# Designing a minibinder against a Bacteroidota DNA primase

Target, DNA primase (possibly a single domain): MKPSKSSDKKRVIVDYKNVTPDILEMFTDLYPYGYEDDIIKFKNAKGEMVTAVPVETDDTKYLIKVGVEMDAKIEAFLDDEDDDESEDDMVSEDSGMEAPSDEDED

Starting binder: SITPREFKQMLVDDLYYLVKDYVEAGEEDPEEIYLAARRYVKSAMREVLESLGGSKKARKRWIKAQYQMDKFLIRLKKELIPKFLKRRRKRLNQ

Structure prediction before any mutation:
């Protein structure tokens, strides 16, 4: 194996439109507990604020732009590879969205 | 063994009481309550993920569950925690 120094790696900013299944697999393997703690924010050359999460391979440092569209891609990737040929029934993605009871009752 | 769906529901139930307990104990900073809730979920999911062994399919199901809990945690921060704090503030102002 030939390790690359991180300063020699190709740096790539990736929008959700250009995220591949390979990137999604690496992303979810690196951030199985979510990515909120790994967000970086920076200004690009045009002065625009970019919110991204780093994903580093042996030869490339990806800066994956995150937001609503990327979150939808992550969710679809996790569903698609789990395709319901398994017996597991992760059928209700909203089952955890509501509190069990109204909070005003305590 | 518990399914990801069952585990998510258990965590949702636990988080409701976590928020209630923090507010009743006098915590007024919604960010502190949110961070406690998030730490609780992450700790619970880490135990599961570390115990799974080599099944890539099972691991992805649990990662999905974690990401779904992240969405719930955002709703918790934006909606549920403020409602608990508003009600406590109302009681203190009576």
């Amino acid at each position: 194996m030939k390790p690359s120094k991180s300063s020699d790696k190709k740096r790539v900013i990736v929008d959700y439109k250009n995220v591949t299944p390979d990137i999604l697999e690496m992303f979810t393997d690196l951030y199985p507990y979510g990515y909120e703690d790994d967000i970086i924010k920076f200004k690009n050359a045009k002065g625009e604020m970019v919110t991204a999460v780093p994903v580093e391979t042996d030869d490339t440092k990806y800066l994956i732009k995150v937001g609503v569209e990327m979150d939808a891609k992550i969710e679809a990737f996790l569903d698609d590879e789990d395709d319901d040929e398994s017996e597991d029934d992760m059928v209700s993605e909203d089952s955890g969205m509501e509190a069990p009871s109204d909070e005003d009752e305590d | 063994s518990i399914t990801p769906r069952e585990f998510k529901q258990m965590l949702v139930d636990d988080l409701y009481y976590l928020v209630k307990d923090y507010v009743e104990a006098g915590e007024e900073d919604p960010e502190e309550i949110y961070l406690a809730a998030r730490r609780y979920v992450k700790s619970a999911m880490r135990e599961v993920l570390e115990s799974l062994g080599g099944s890539k399919k099972a691991r992805k199901r649990w990662i999905k569950a974690q990401y779904q809990m992240d969405k719930f945690l955002i709703r918790l921060k934006k909606e549920l925690i403020p409602k608990f704090l508003k009600r406590r503030r109302k009681r203190l102002n009576q």

All structures and outcomes here are model predictions, untested by experiment.

## Round 1

Binder Y67, in helix 3, hydrogen-bonds to the backbone of target Y31 and packs against G34, Y35, I74 and L78. Is Y67N predicted to impair binding?

Result: Yes, severely, and the starting design remains the parent sequence. No reliable bound arrangement emerges. Asparagine is probably too short and polar to fill the ring's largely hydrophobic site.

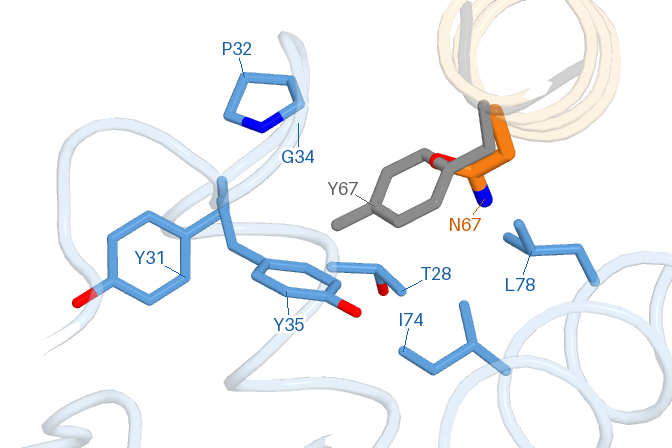
Y67N overlaid on the parent's pose, with the old side chain gray, the new one orange and target residues, including Y31, Y35, I74 and L78, blue. Here and below, any dashes link polar atoms that lie close in one sampled model; the text goes by what most predictions agree on, which may be fewer bonds.

## Round 2

Binder R61, in helix 3, rests against target D82. Going by the prediction, would I regret ordering R61K?

Result: Not really; predicted binding is about the same, and the parent stays. Lysine forms a salt bridge with target E87, suggesting that either positive side chain suits this acidic stretch.

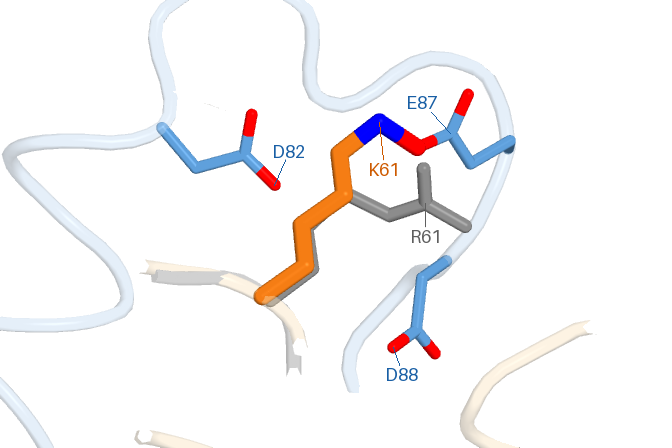
R61K with target D82, E87 and D88.

## Round 3

Binder K42, in helix 2, contacts target Y33 and pairs with D37. Is K42R expected to enhance or reduce affinity?

Result: Expected to do neither, so it is not kept. Arginine preserves the salt bridge and hydrogen-bonds to the backbone of Y33. The binder shifts, with no net benefit.

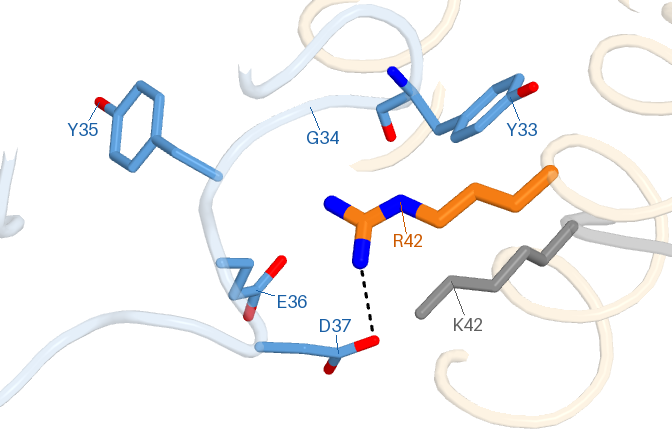
K42R with target Y33 and D37.

## Round 4

Binder K83, in helix 3, only grazes target E103 and D104. Does K83S impair predicted binding?

Result: No; modelled binding is left intact, and the parent stays. The binder repositions and serine finds no lasting partner. The lysine apparently contributes little in this design.

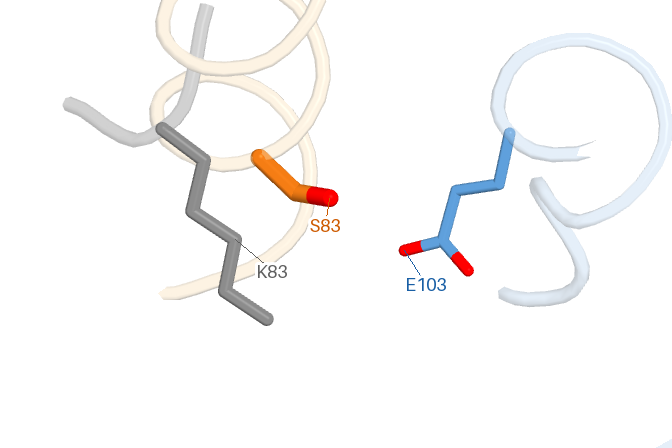
K83S with target E103.

## Round 5

Binder R46, in helix 2, lies against target Y33, while binder K71, in helix 3, pairs with target E75. Would the model make me regret ordering R46L/K71L?

Result: Probably; predicted binding gets far worse, and the pair is dropped. The complex cannot be modelled with confidence. Removing two positive charges may be costly against so acidic a target, but neither substitution is tested alone.

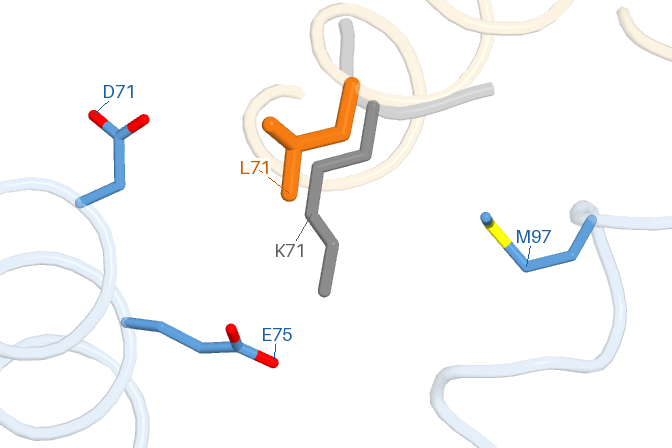
K71L overlaid on the parent's pose, with target D71, E75 and M97.

## Round 6

Binder Y16, in helix 1, touches target P100 and E103. Is Y16W expected to raise or lower affinity?

Result: Expected to raise it, and Y16W joins the parent sequence. Tryptophan lies along target E98, A99 and P100 and hydrogen-bonds to the backbone of E98. The binder shifts, bringing its K8, Y17 and L80 against target M90, P100 and M97, respectively. The larger ring plausibly gives this loop a broader surface to settle on.

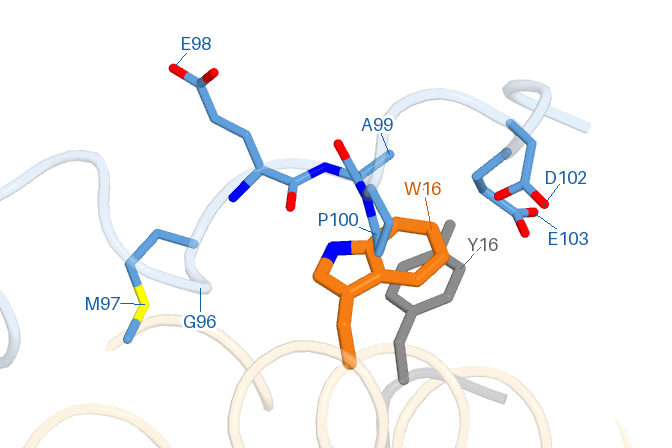
Y16W with target E98, A99, P100 and E103.

## Round 7

Binder K42 contacts target Y33 and pairs with D37; binder Q68, in helix 3, just brushes target E75. Is K42Q/Q68R predicted to impair binding?

Result: Yes, modelled binding is impaired, and neither substitution is kept. R68 gains a salt bridge to E75, but Q42 hardly reaches its former partners, and binder Y34 and R38 lose contacts with target E36. A loosened helix 2 may outweigh the new charge pair, though the two effects cannot be separated.

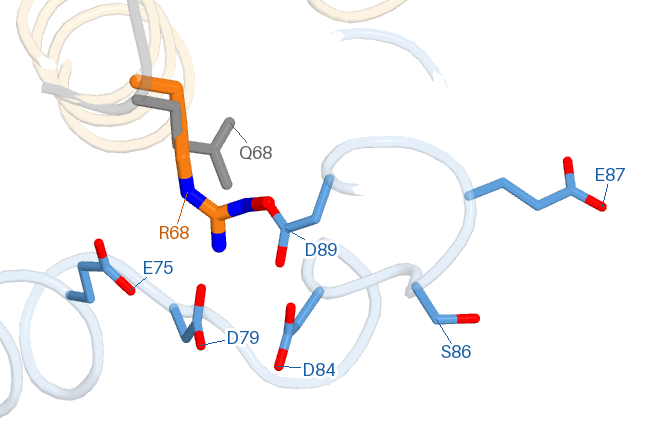
Q68R with target E75, D79 and neighboring loop residues.

## Round 8

Binder D13, in helix 1, sits against target P100. On the computed evidence, is D13Y an order I'd regret?

Result: Probably; predicted binding gets worse, so the parent stays. Tyrosine makes no persistent contact with the target. Losing the contact with P100 may explain the decline.

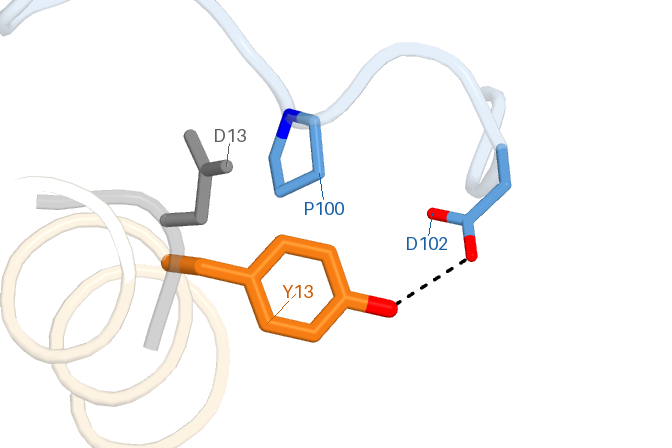
D13Y with target P100 and D102.

## Round 9

Binder R38, in helix 2, pairs with target E36 and D37. Binder Y67 contacts target F27, G34, Y35 and I74 and hydrogen-bonds to the backbone of Y31. Is R38Y/Y67I expected to enhance or reduce affinity?

Result: Expected to reduce it greatly, and the pair is discarded. The model finds no dependable placement. Isoleucine lacks the ring and hydroxyl, so the outcome fits a need for tyrosine at 67, as in round 1. Losing the salt bridges of R38 could also be responsible.

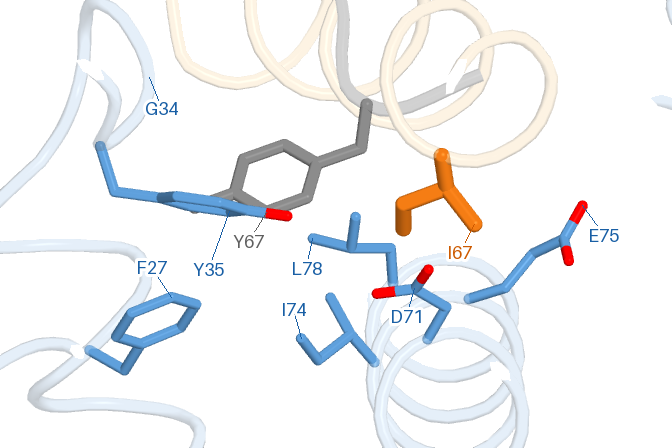
Y67I with target F27, Y35, I74 and L78.

## Round 10

In helix 3, binder D70 lightly touches target Y33 and G34, and binder F72 packs against target M90, G96 and M97. Does D70N/F72Y impair predicted binding?

Result: No, it greatly improves modelled binding, and both substitutions join Y16W in the parent sequence. N70 hydrogen-bonds to the backbone of target Y33, and Y72 to that of S95 while staying against M97. Each adds a hydrogen-bond donor with little change in size, and D70N also removes a negative charge facing an acidic target. Either or both could account for the gain. Elsewhere, binder F84 meets target P100 and binder D13 leaves it.

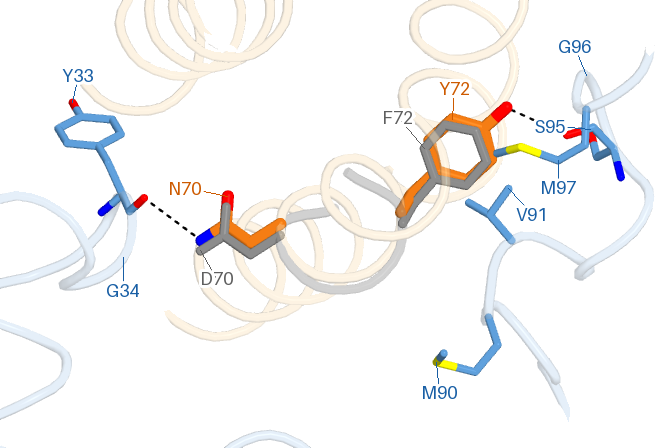
D70N/F72Y with target Y33, G34, S95 and M97.

## Round 11

Binder D13 now has no stable partner on the target. Judging by the model, would I regret ordering D13Y in this parent?

Result: Not really; predicted binding is essentially unchanged, and it is not adopted. The binder shifts, and tyrosine also stays unengaged. The contrast with round 8 suggests that the substitution costs something only when D13 has a contact to lose.

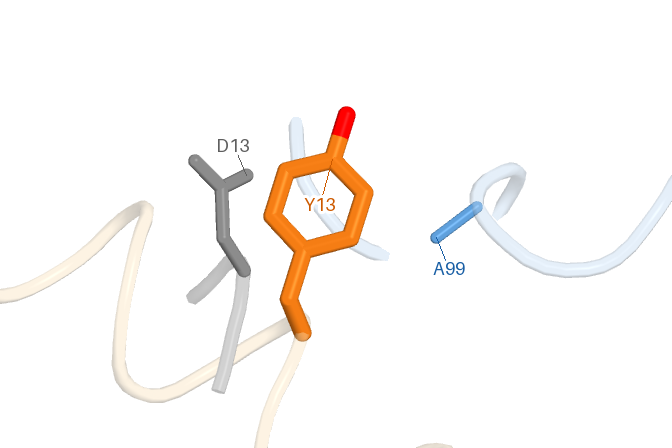
D13Y with target A99.

## Round 12

In helix 3, binder K60 packs against target F77 and L78, hydrogen-bonds to the backbone of F77 and pairs with E81. Binder L76 skims target M97. Is K60L/L76K expected to strengthen or weaken binding?

Result: Expected to weaken it sharply, so the parent stays. No trustworthy complex is predicted. Leucine cannot make the polar bonds of K60, while lysine at 76 might disturb the binder's own packing. The cause remains unresolved.

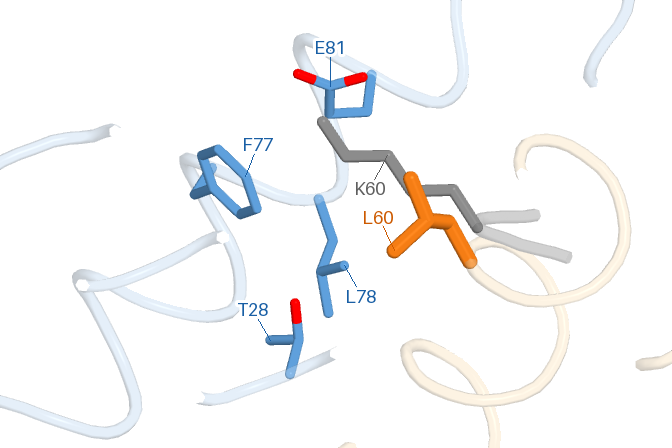
K60L with target F77, L78 and E81.

## Round 13

Binder K42 now packs only against target Y33, and binder I63, in helix 3, against target P32 and L78. Is K42R/I63V predicted to impair binding?

Result: No; computed binding holds steady, and the parent stays. R42 adds a salt bridge to target D37, and V63 keeps both hydrophobic contacts. This patch seems to tolerate a slightly smaller side chain.

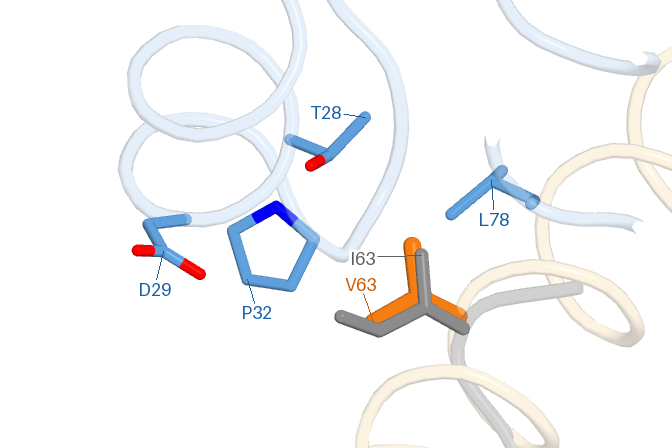
I63V with target P32 and L78.

## Round 14

Binder K42 lies against target Y33, and binder R61 is at the fringe of target D83. Do the predictions suggest I'd regret ordering K42R/R61Q?

Result: Not really; modelled binding is much the same, and neither is retained. R42 again pairs with target D37, and Q61 hydrogen-bonds to target D82. Position 61 appears not to require a charge, at least alongside R42.

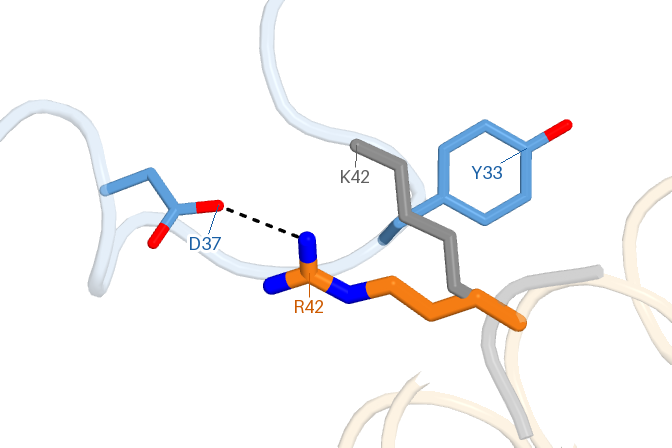
K42R with target Y33 and D37.

## Round 15

Binder K57, in helix 3, makes glancing contact with target E81 and D83. Is K57R expected to enhance or reduce affinity?

Result: Expected to do neither, and the parent stays. Arginine only brushes E81, so the swap probably just preserves a charge at the interface's edge.

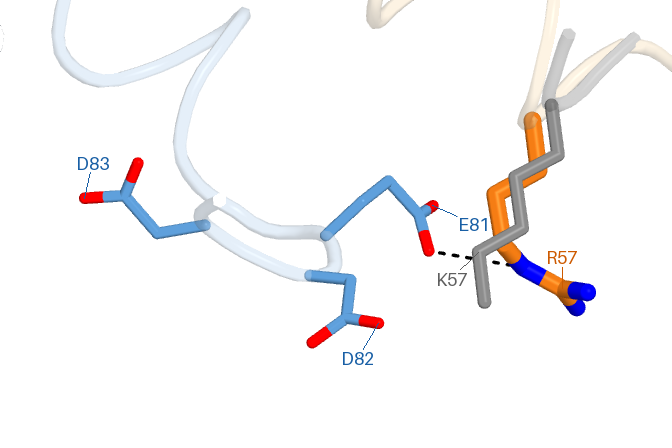
K57R with target E81, D82 and D83.

## Round 16

In helix 3, binder L80 packs against target M97 and E98, and binder F84 against target A99 and P100. Does L80N/F84V impair predicted binding?

Result: No; modelled binding is about level, and the pair is not kept. N80 still contacts M97, V84 scarcely reaches it, and binder W16 and K83 lose their hydrogen bonds to this loop's backbone. The contacts do not explain why these losses are tolerated.

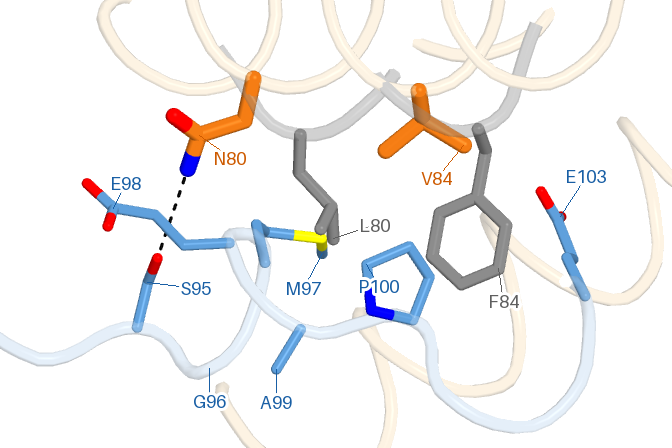
L80N/F84V with target M97, E98, A99 and P100.

## Round 17

Binder Q66, in helix 3, rests on target Y33. By the model's account, would I regret ordering Q66M?

Result: Not really; predicted binding is unchanged, and the parent stays. Methionine rests on the same tyrosine, suggesting that reach matters more here than polarity.

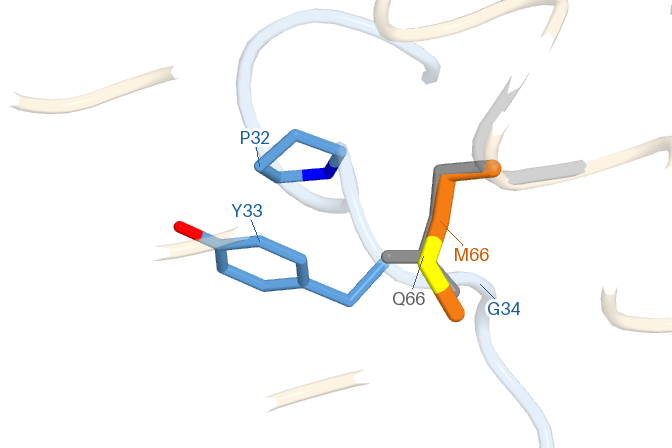
Q66M with target P32, Y33 and G34.

## What this target wants

The best design carries Y16W/D70N/F72Y and is predicted to bind far better than the start, with a confidently modelled interface.

Final binder: SITPREFKQMLVDDLWYLVKDYVEAGEEDPEEIYLAARRYVKSAMREVLESLGGSKKARKRWIKAQYQMNKYLIRLKKELIPKFLKRRRKRLNQ

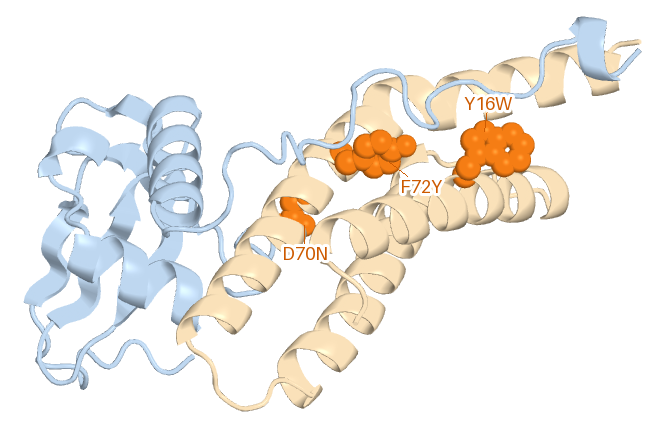
The final complex, with the target pale blue, the binder pale orange and the substituted side chains as orange spheres.

The predictions favor tyrosine at binder position 67, bonded to the backbone of target Y31 and seated against Y35, I74 and L78. Nearby, binder 63 takes a branched hydrophobic residue, and long side chains at 42, 45, 46, 49 and 66 gather around target Y33.

They also favor side chains that hydrogen-bond to the backbone of the target's loops: tryptophan at binder 16 and, tested only together, asparagine at 70 and tyrosine at 72.

Positive residues at binder 38, 60 and 71 pair with the target's acidic side chains, and 42 accepts lysine or arginine. Every variant that neutralizes one of these four has weaker predicted binding, though each carries a second substitution. Extra salt bridges do not guarantee a gain, and the substitutions tried at 57, 61, 80, 83 and 84 make little difference.

On these predictions, avoid replacing binder Y67, stripping those positive charges, or placing tyrosine at 13 where aspartate contacts target P100.